Design review of a minibinder against Peptostreptococcus thioredoxin

The target is a thioredoxin from Peptostreptococcus, or possibly one domain of it, and the binder is a helical miniprotein of 72 residues.

Target sequence: MKLLVWNKENSIEDVIKKDKIVILEFGSEVCGACKSINYKLSNWIEEREGIVGYYIAVEDNMELAAELGIFSSPVVMVYVEEALTIREAGYFGLEQILKDILRYKNLLEDK

Starting binder sequence: EDPVARFFRILRKIRRDEGVESERERERLIRLAIRILRPKGDAGEFEREIRRRLREEGDEEALRKVERAFRQ

Predicted structure:
């Protein structure tokens, strides 16, 4: 399942409460790296429970982007139980982010 | 669930996780756990109880790590 498309009817506070792990990708239509990240995240999330992802087009959400200090794309933000745990911008390794998310998920399980 | 109890369960997992190769990485995971579990609003009781239990256990390394995390 693809990343869900952010719509302006959702508040960020409501979205980060929707699941234990929430991944936000900020991007733009002309950003090739953003499209690659979107594809990889969508495939990775599809195989997993307790994780939801949102794609946020910066050009359509400039007030939110400014509020969060987002001045370029791509940006990936990961909330775990409403806490911002990862924020990477520009040049970053998505594979390491995904490994970290799995480690956090395992630590937080009640087993 | 009581966030202090949950913190100590996570701390035990961090101590037992052989994939955690360094004390720096252990501290990073402790800091993360505190960020996730700290009650919104007044976290004073959360922080005091964690300190109390770590002192009671005599775990000075964990105590130093949580104190640094509380200051962030």
């Amino acid at each position: 399942m693809k990343l869900l498309v952010w719509n302006k009817e959702n508040s960020i506070e409501d979205v980060i409460k929707k699941d234990k792990i929430v991944i936000l990708e900020f991007g733009s239509e002309v950003c090739g790296a953003c499209k690659s990240i979107n594809y990889k995240l969508s495939n990775w999330i599809e195989e997993r429970e307790g994780i939801v992802g949102y794609y946020i087009a910066v050009e359509d959400n400039m007030e939110l982007a400014a509020e969060l200090g987002i001045f370029s794309s791509p940006v990936v933000m990961v909330y775990v139980e409403e806490a911002l745990t990862i924020r990477e911008a520009g040049y970053f390794g998505l594979e390491q982010i995904l490994k970290d998310i799995l480690r956090y998920k395992n630590l937080l399980e009640d087993k | 669930e009581d966030p202090v109890a949950r913190f100590f369960r996570i701390l035990r997992k961090i101590r037992r996780d052989e994939g955690v190769e360094s004390e720096r990485e252990r501290e990073r995971l402790i800091r993360l756990a505190i960020r996730i579990l700290r009650p919104k609003g007044d976290a004073g009781e959360f922080e005091r109880e964690i300190r109390r239990r770590l002192r009671e256990e005599g775990d000075e390394e964990a105590l130093r790590k949580v104190e640094r995390a509380f200051r962030q």

The site lies on the target's C-terminal helix and the adjacent strands. Target V80, Y104, L107 and L108 offer nonpolar surface, bordered by the charges of E81, E82, D100, R103 and D110. The starting binder covers it with I10 and I14 from helix 1 and L29, L32 and I36 from helix 2, surrounded by salt bridges. All structures and changes in binding described here are computed, not measured.

Each mutant is made from, and compared with, the working design, meaning the best design so far. Mutated positions always belong to the binder.

Mutant 1. In simulations of the complex, K13L/G19N is predicted to bind far less favorably than the starting design. Binder K13 in helix 1 lies against target L107 and hydrogen-bonds to the backbone of N106, L107, E109 and K111, while G19, in a loop, only grazes target R103. The mutant has no reliable placement. Leucine cannot donate those hydrogen bonds, a plausible cause, though losing the flexible glycine may also matter.

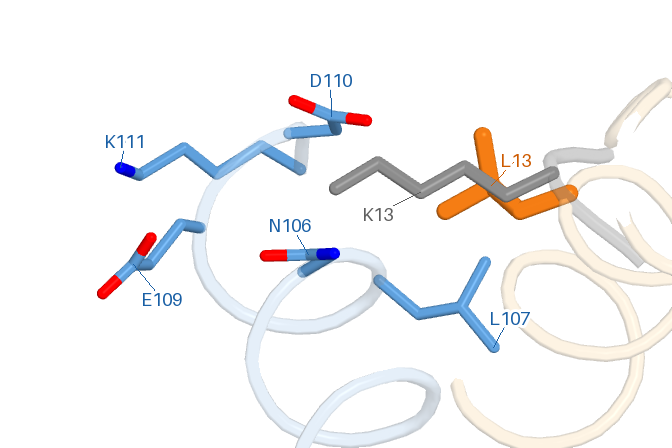
K13L near target N106, L107, E109, D110 and K111, with the old side chain gray, the new one orange and target residues blue. Dashes in these pictures mark polar contacts in a single prediction; the text counts only contacts that most of the models share.

Mutant 2. The binder bearing R6M/D17G is predicted to underperform the working design by a wide margin. Binder R6 in helix 1 forms a salt bridge with target E81 and a hydrogen bond to the L108 backbone, and loop residue D17 pairs with target R103. Both replacements are uncharged, and the model finds no convincing complex. The two mutations' effects cannot be separated.

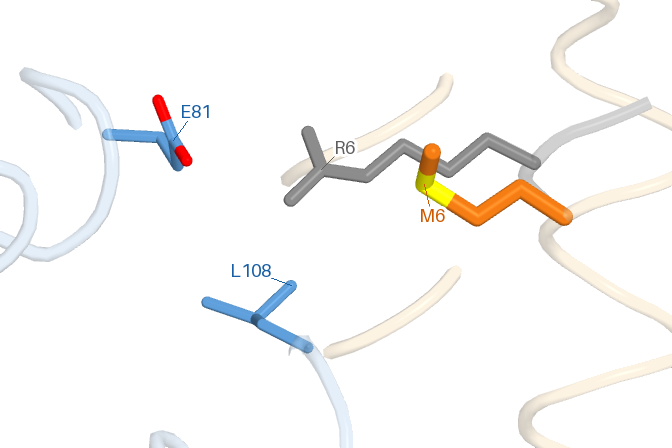
R6M shown with target E81 and L108.

Mutant 3. For predicted binding, K13V/V20F is harmful. Valine keeps the contact with target L107 but gives up the lysine's backbone hydrogen bonds. Loop residue F20 rests on target R103, which V20 hardly reached, and helix 2 gains contacts with target T85 and I86. However, binder R9, I10 and R28 lose contacts with target D110, L107 and Y104, respectively. Both mutants lacking K13 fare poorly, suggesting that its amine matters.

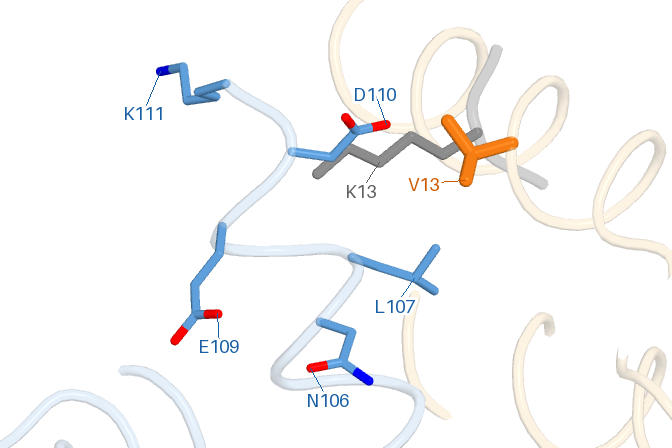
K13V with target N106, L107, E109, D110 and K111.

Mutant 4. The L32F/G41E variant is modelled to bind more favorably and becomes the working design. Binder L32 in helix 2 touches target T85 and Y104, whereas phenylalanine also reaches V80, L107 and L108. Loop position 41 has no lasting target contact either way. Better filling of the nonpolar patch is the likely explanation, although L32F is not tested alone. The gain comes despite a few lost contacts, including binder K40's salt bridge with target E82.

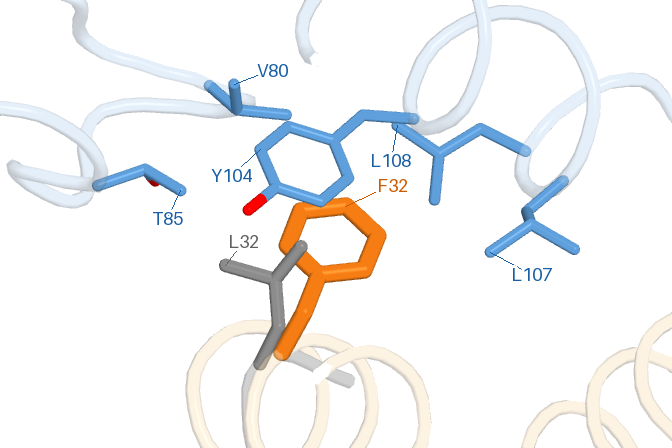
L32F among target V80, T85, Y104, L107 and L108.

Mutant 5. The binder carrying R6K/R71S falls short of the working design in the predictions. The shorter lysine loses the salt bridge with target E81 and merely brushes L108, while position 71 in helix 4 stays clear of the target. New contacts from binder R9 to target E109 and D110 evidently do not compensate.

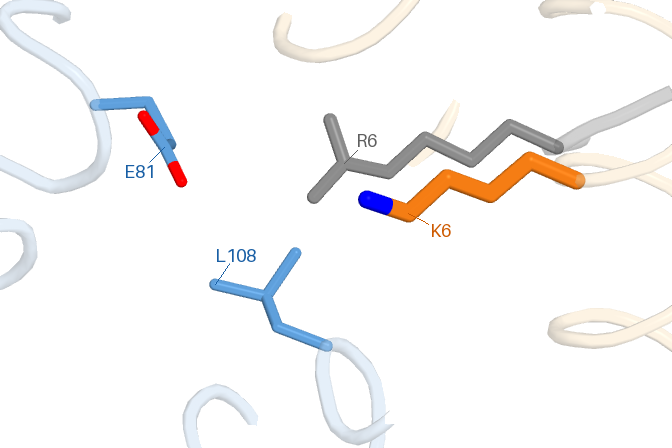
R6K beside target E81 and L108.

Mutant 6. R6K/I34L is detrimental to computed binding. Again K6 misses target E81, only skimming L108 and D110. Neither residue at position 34 in helix 2 holds a target contact. Two setbacks with different partner mutations point toward the lysine as the cause.

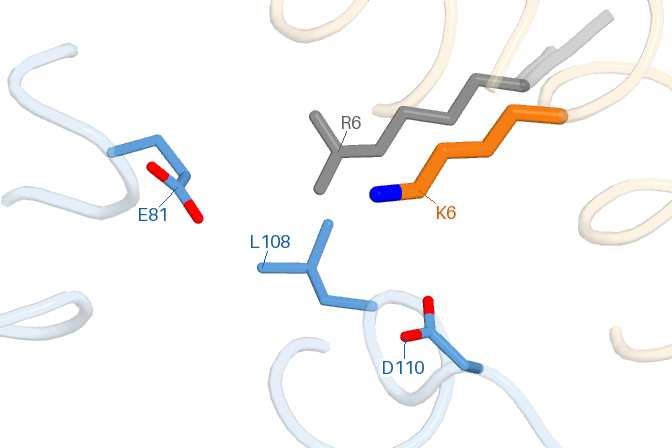
R6K with target E81, L108 and D110.

Mutant 7. In the simulated complex, R28K/A43P is predicted to bind more favorably, and both mutations are carried forward. Binder R28 in helix 2 pairs with target D100 and hydrogen-bonds to Y104, but sits close to the positive R103. Lysine keeps only the salt bridge, which may relieve repulsion, and binder E1 also leaves the vicinity of target D110, another like charge. P43 has no stable target contact but could stiffen its loop, so either mutation may contribute.

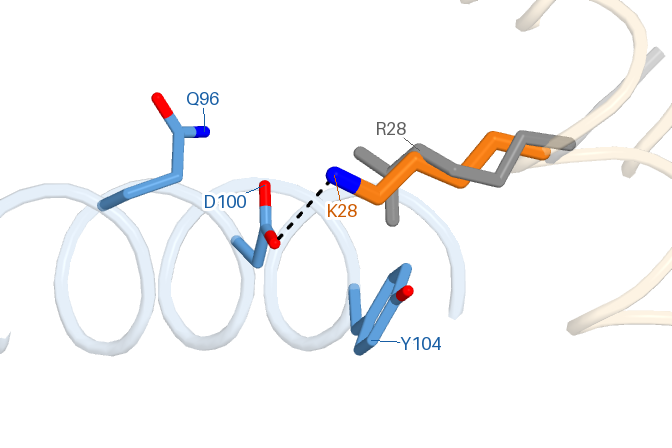
R28K near target Q96, D100 and Y104.

Mutant 8. The binder with R6K/K65Y is predicted to do much worse than the working design. This time K6 retains the salt bridge with target E81, and position 65 in helix 4 is off the interface. Binder R9 gains a hydrogen bond to the target L108 backbone, while F32 loses target T85 and R35 loses its bond to the L84 backbone. These shifts hardly explain so large a drop, but they suggest that a missing E81 bridge is not the whole problem with lysine.

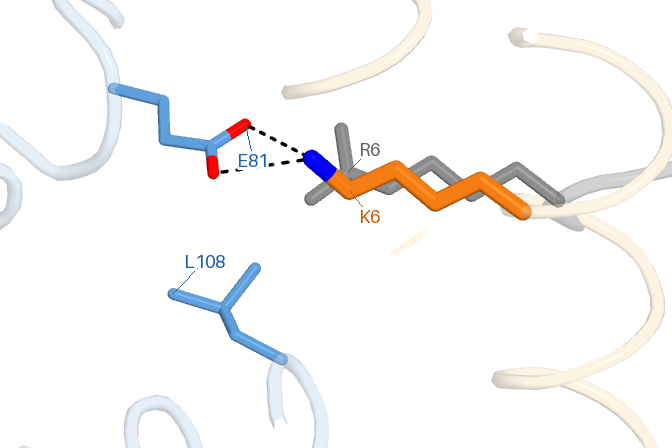
R6K alongside target E81 and L108.

Mutant 9. F32W/I36V hurts predicted binding. Tryptophan retains the phenylalanine's contacts and adds a hydrogen bond to target T85, while the smaller residue at 36 moves from target L108 to E81. Along helix 2, binder E25 and K28 lose salt bridges with target R103 and D100, and L29 leaves L107. The larger ring may unseat the helix, or valine may support it less well.

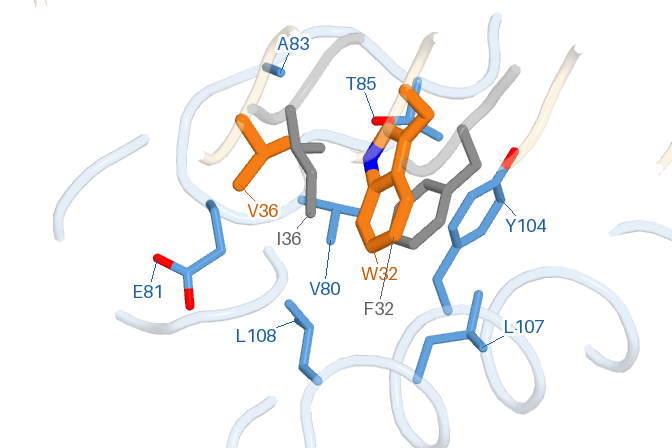
F32W and I36V with target V80, E81, A83, T85, Y104, L107 and L108.

Mutant 10. Against the target, K28H/L29M is modelled to bind far less favorably. Histidine, shorter and mostly neutral, loses the salt bridge with target D100 and makes only glancing contact with Y104. Methionine keeps target R103 and L107 but loses the leucine's contact with Y104. Binder D17 regains its bridge to target R103, yet helix 2 appears to have lost important anchoring.

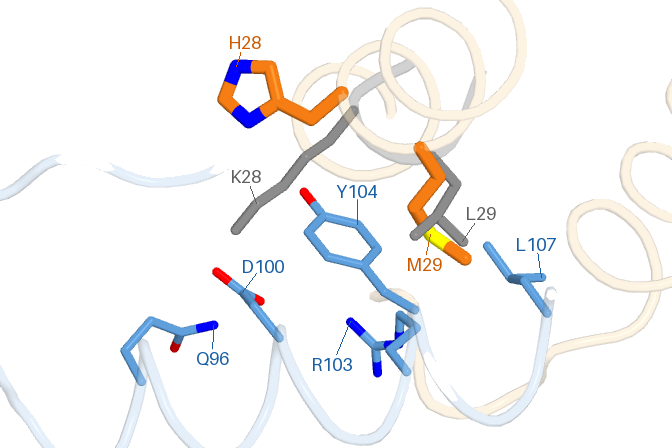
K28H and L29M near target Q96, D100, R103, Y104 and L107.

Mutant 11. The binder bearing R6Q/I10L is predicted to perform about like the working design, which is retained. Glutamine gives up the bridge to target E81 and finds no other partner, while L10 rests on target L107 as isoleucine did. Binder K13 gains a bond to the L107 backbone, L29 loses L107, and R35 shifts its backbone bond from target L84 to T85. The E81 bridge thus looks dispensable here, leaving the poor showing of K6 unexplained.

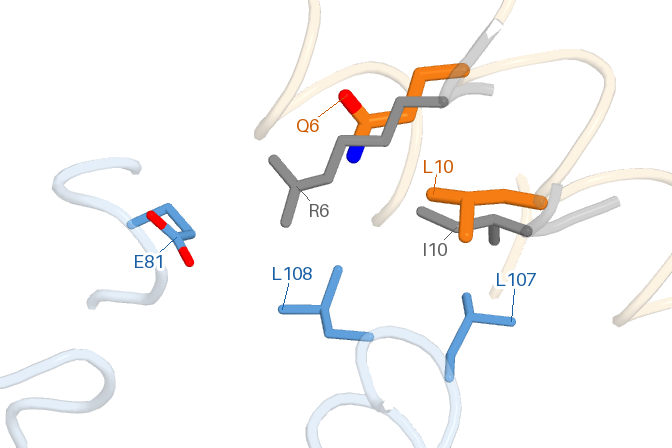
R6Q and I10L with target E81, L107 and L108.

Mutant 12. For computed binding, L29M/R35I is roughly inconsequential and is not kept. M29 touches only target L107, losing R103 and Y104. In helix 2, I35 cannot make the arginine's hydrogen bond to the target L84 backbone and just grazes A83, L84 and T85. Since methionine is tolerated here, K28H is the likelier source of the loss in mutant 10.

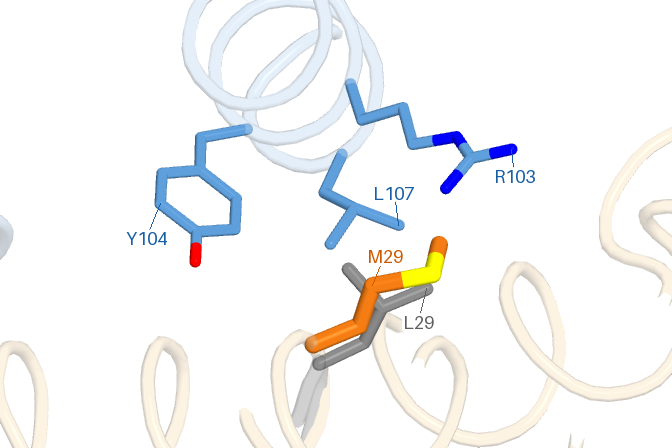
L29M beside target R103, Y104 and L107.

Mutant 13. In simulations, F8E/E18P is computed to bind about as favorably as the working design and is set aside. Neither position 8 in helix 1 nor loop position 18 holds a target contact before or after. The only gain is binder R35 settling against target A83.

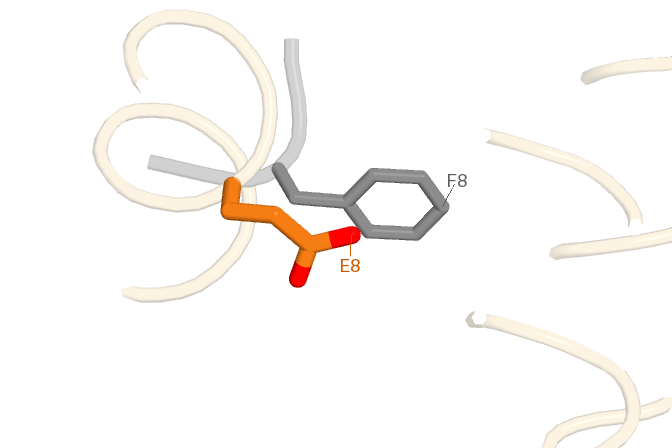
F8E, with no target residue close enough to be drawn.

Mutant 14. The binder carrying R24E/K65Y outperforms the working design in the predictions and replaces it. Neither position 24 in helix 2 nor position 65 maintains contact with the target, but binder R35 and P39 now rest on target A83. Both mutations remove positive charge, so the effect may be electrostatic or act through the binder's fold; the contacts do not settle it. K65Y's presence here also casts more suspicion on R6K in mutant 8.

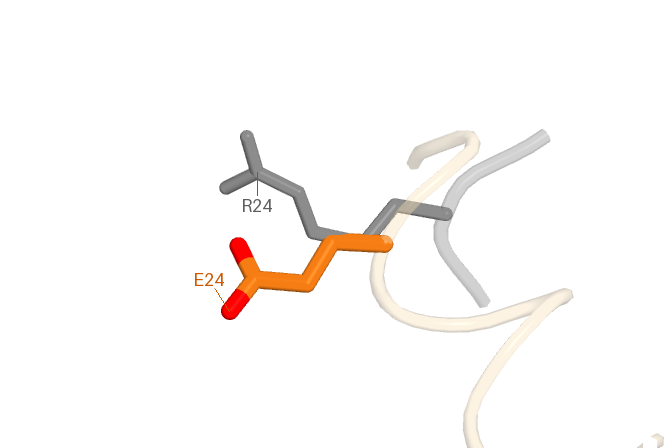
R24E, with no target residue near enough to appear.

Mutant 15. F32Y/R35H is severely harmful to predicted binding. Binder F32 sits among target V80, T85, Y104, L107 and L108, and R35 touches A83 and bonds to the L84 backbone. The mutant cannot be placed with confidence. Because R35 was replaceable in mutant 12, burying a tyrosine hydroxyl in a largely nonpolar patch is the more likely problem, though histidine may contribute.

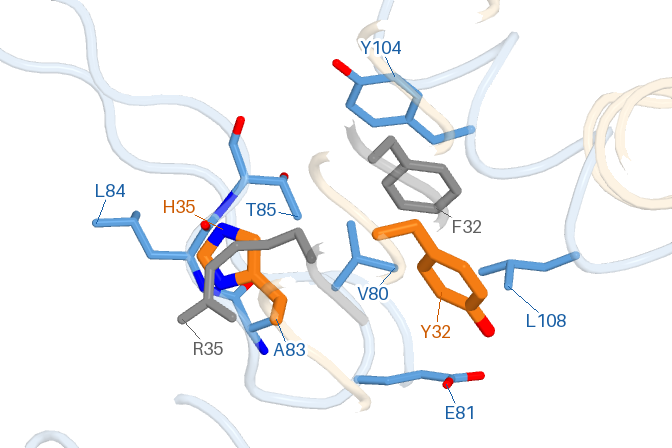
F32Y and R35H laid onto the earlier design's pose, with target V80, E81, A83, L84, T85, Y104 and L108.

Mutant 16. The R9N/K40E variant is computed to bind less favorably. Binder R9 in helix 1 lightly touches target L107, L108 and D110, and loop residue K40 grazes E82; neither replacement keeps a contact. Binder K13 also moves its backbone bond from target N106 to L107. Both mutations remove positive charge near acidic target residues, which may matter even without firm salt bridges.

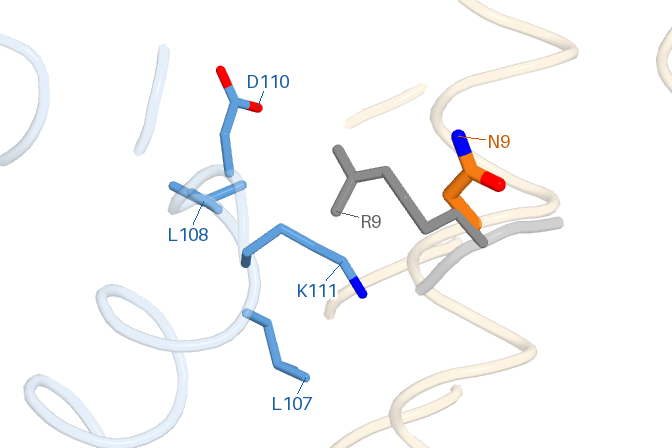
R9N near target L107, L108, D110 and K111.

Mutant 17. The binder with R9E/E25N is predicted to fall far below the working design, and no dependable complex emerges. Replacing E25 in helix 2 removes a like charge near target D100, which might be expected to help. However, R9E puts an acid where arginine approached target D110. Repulsion there would fit the decline seen with R9N, though neither mutation is isolated.

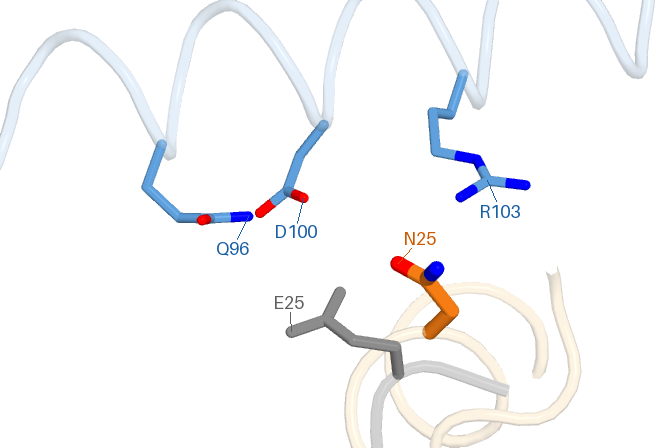
E25N laid onto the earlier design's pose, with target Q96, D100 and R103.

The best design overall is mutant 14, which carries R24E/R28K/L32F/G41E/A43P/K65Y. It has a confidently modelled interface and is predicted to bind far better than the starting design.

Final binder sequence: EDPVARFFRILRKIRRDEGVESEEEREKLIRFAIRILRPKEDPGEFEREIRRRLREEGDEEALRYVERAFRQ

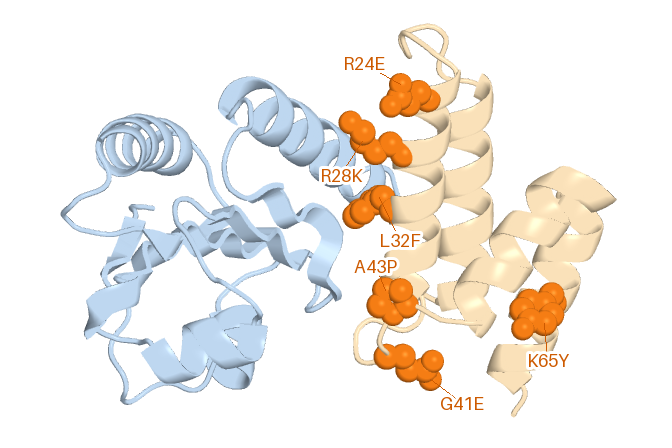
The whole final complex, with the target pale blue, the binder pale orange and side chains that differ from the start as orange spheres.

The predictions favor a nonpolar center built on phenylalanine at binder position 32, spanning target V80, T85, Y104, L107 and L108. Binder I10, I14 and L29 complete the cover over target L107, with leucine at 10 and methionine at 29 apparently tolerated.

Around that center, they favor lysine at binder position 13 to bond with the backbone at the end of the target helix, lysine at 28 for target D100, and arginine at 9 near target D110. Binder R6 pairs with target E81 and R35 bonds to the L84 backbone, though glutamine and isoleucine, respectively, can stand in. Binder E21 pairs with target K99 and P39 rests on E82 and A83, but neither position is varied.

The predictions argue against tyrosine or tryptophan at binder position 32, aliphatic residues at 13, histidine at 28, lysine at 6, and loss or reversal of the charge at 9. Every mutant changes two positions, so each of these preferences remains an inference.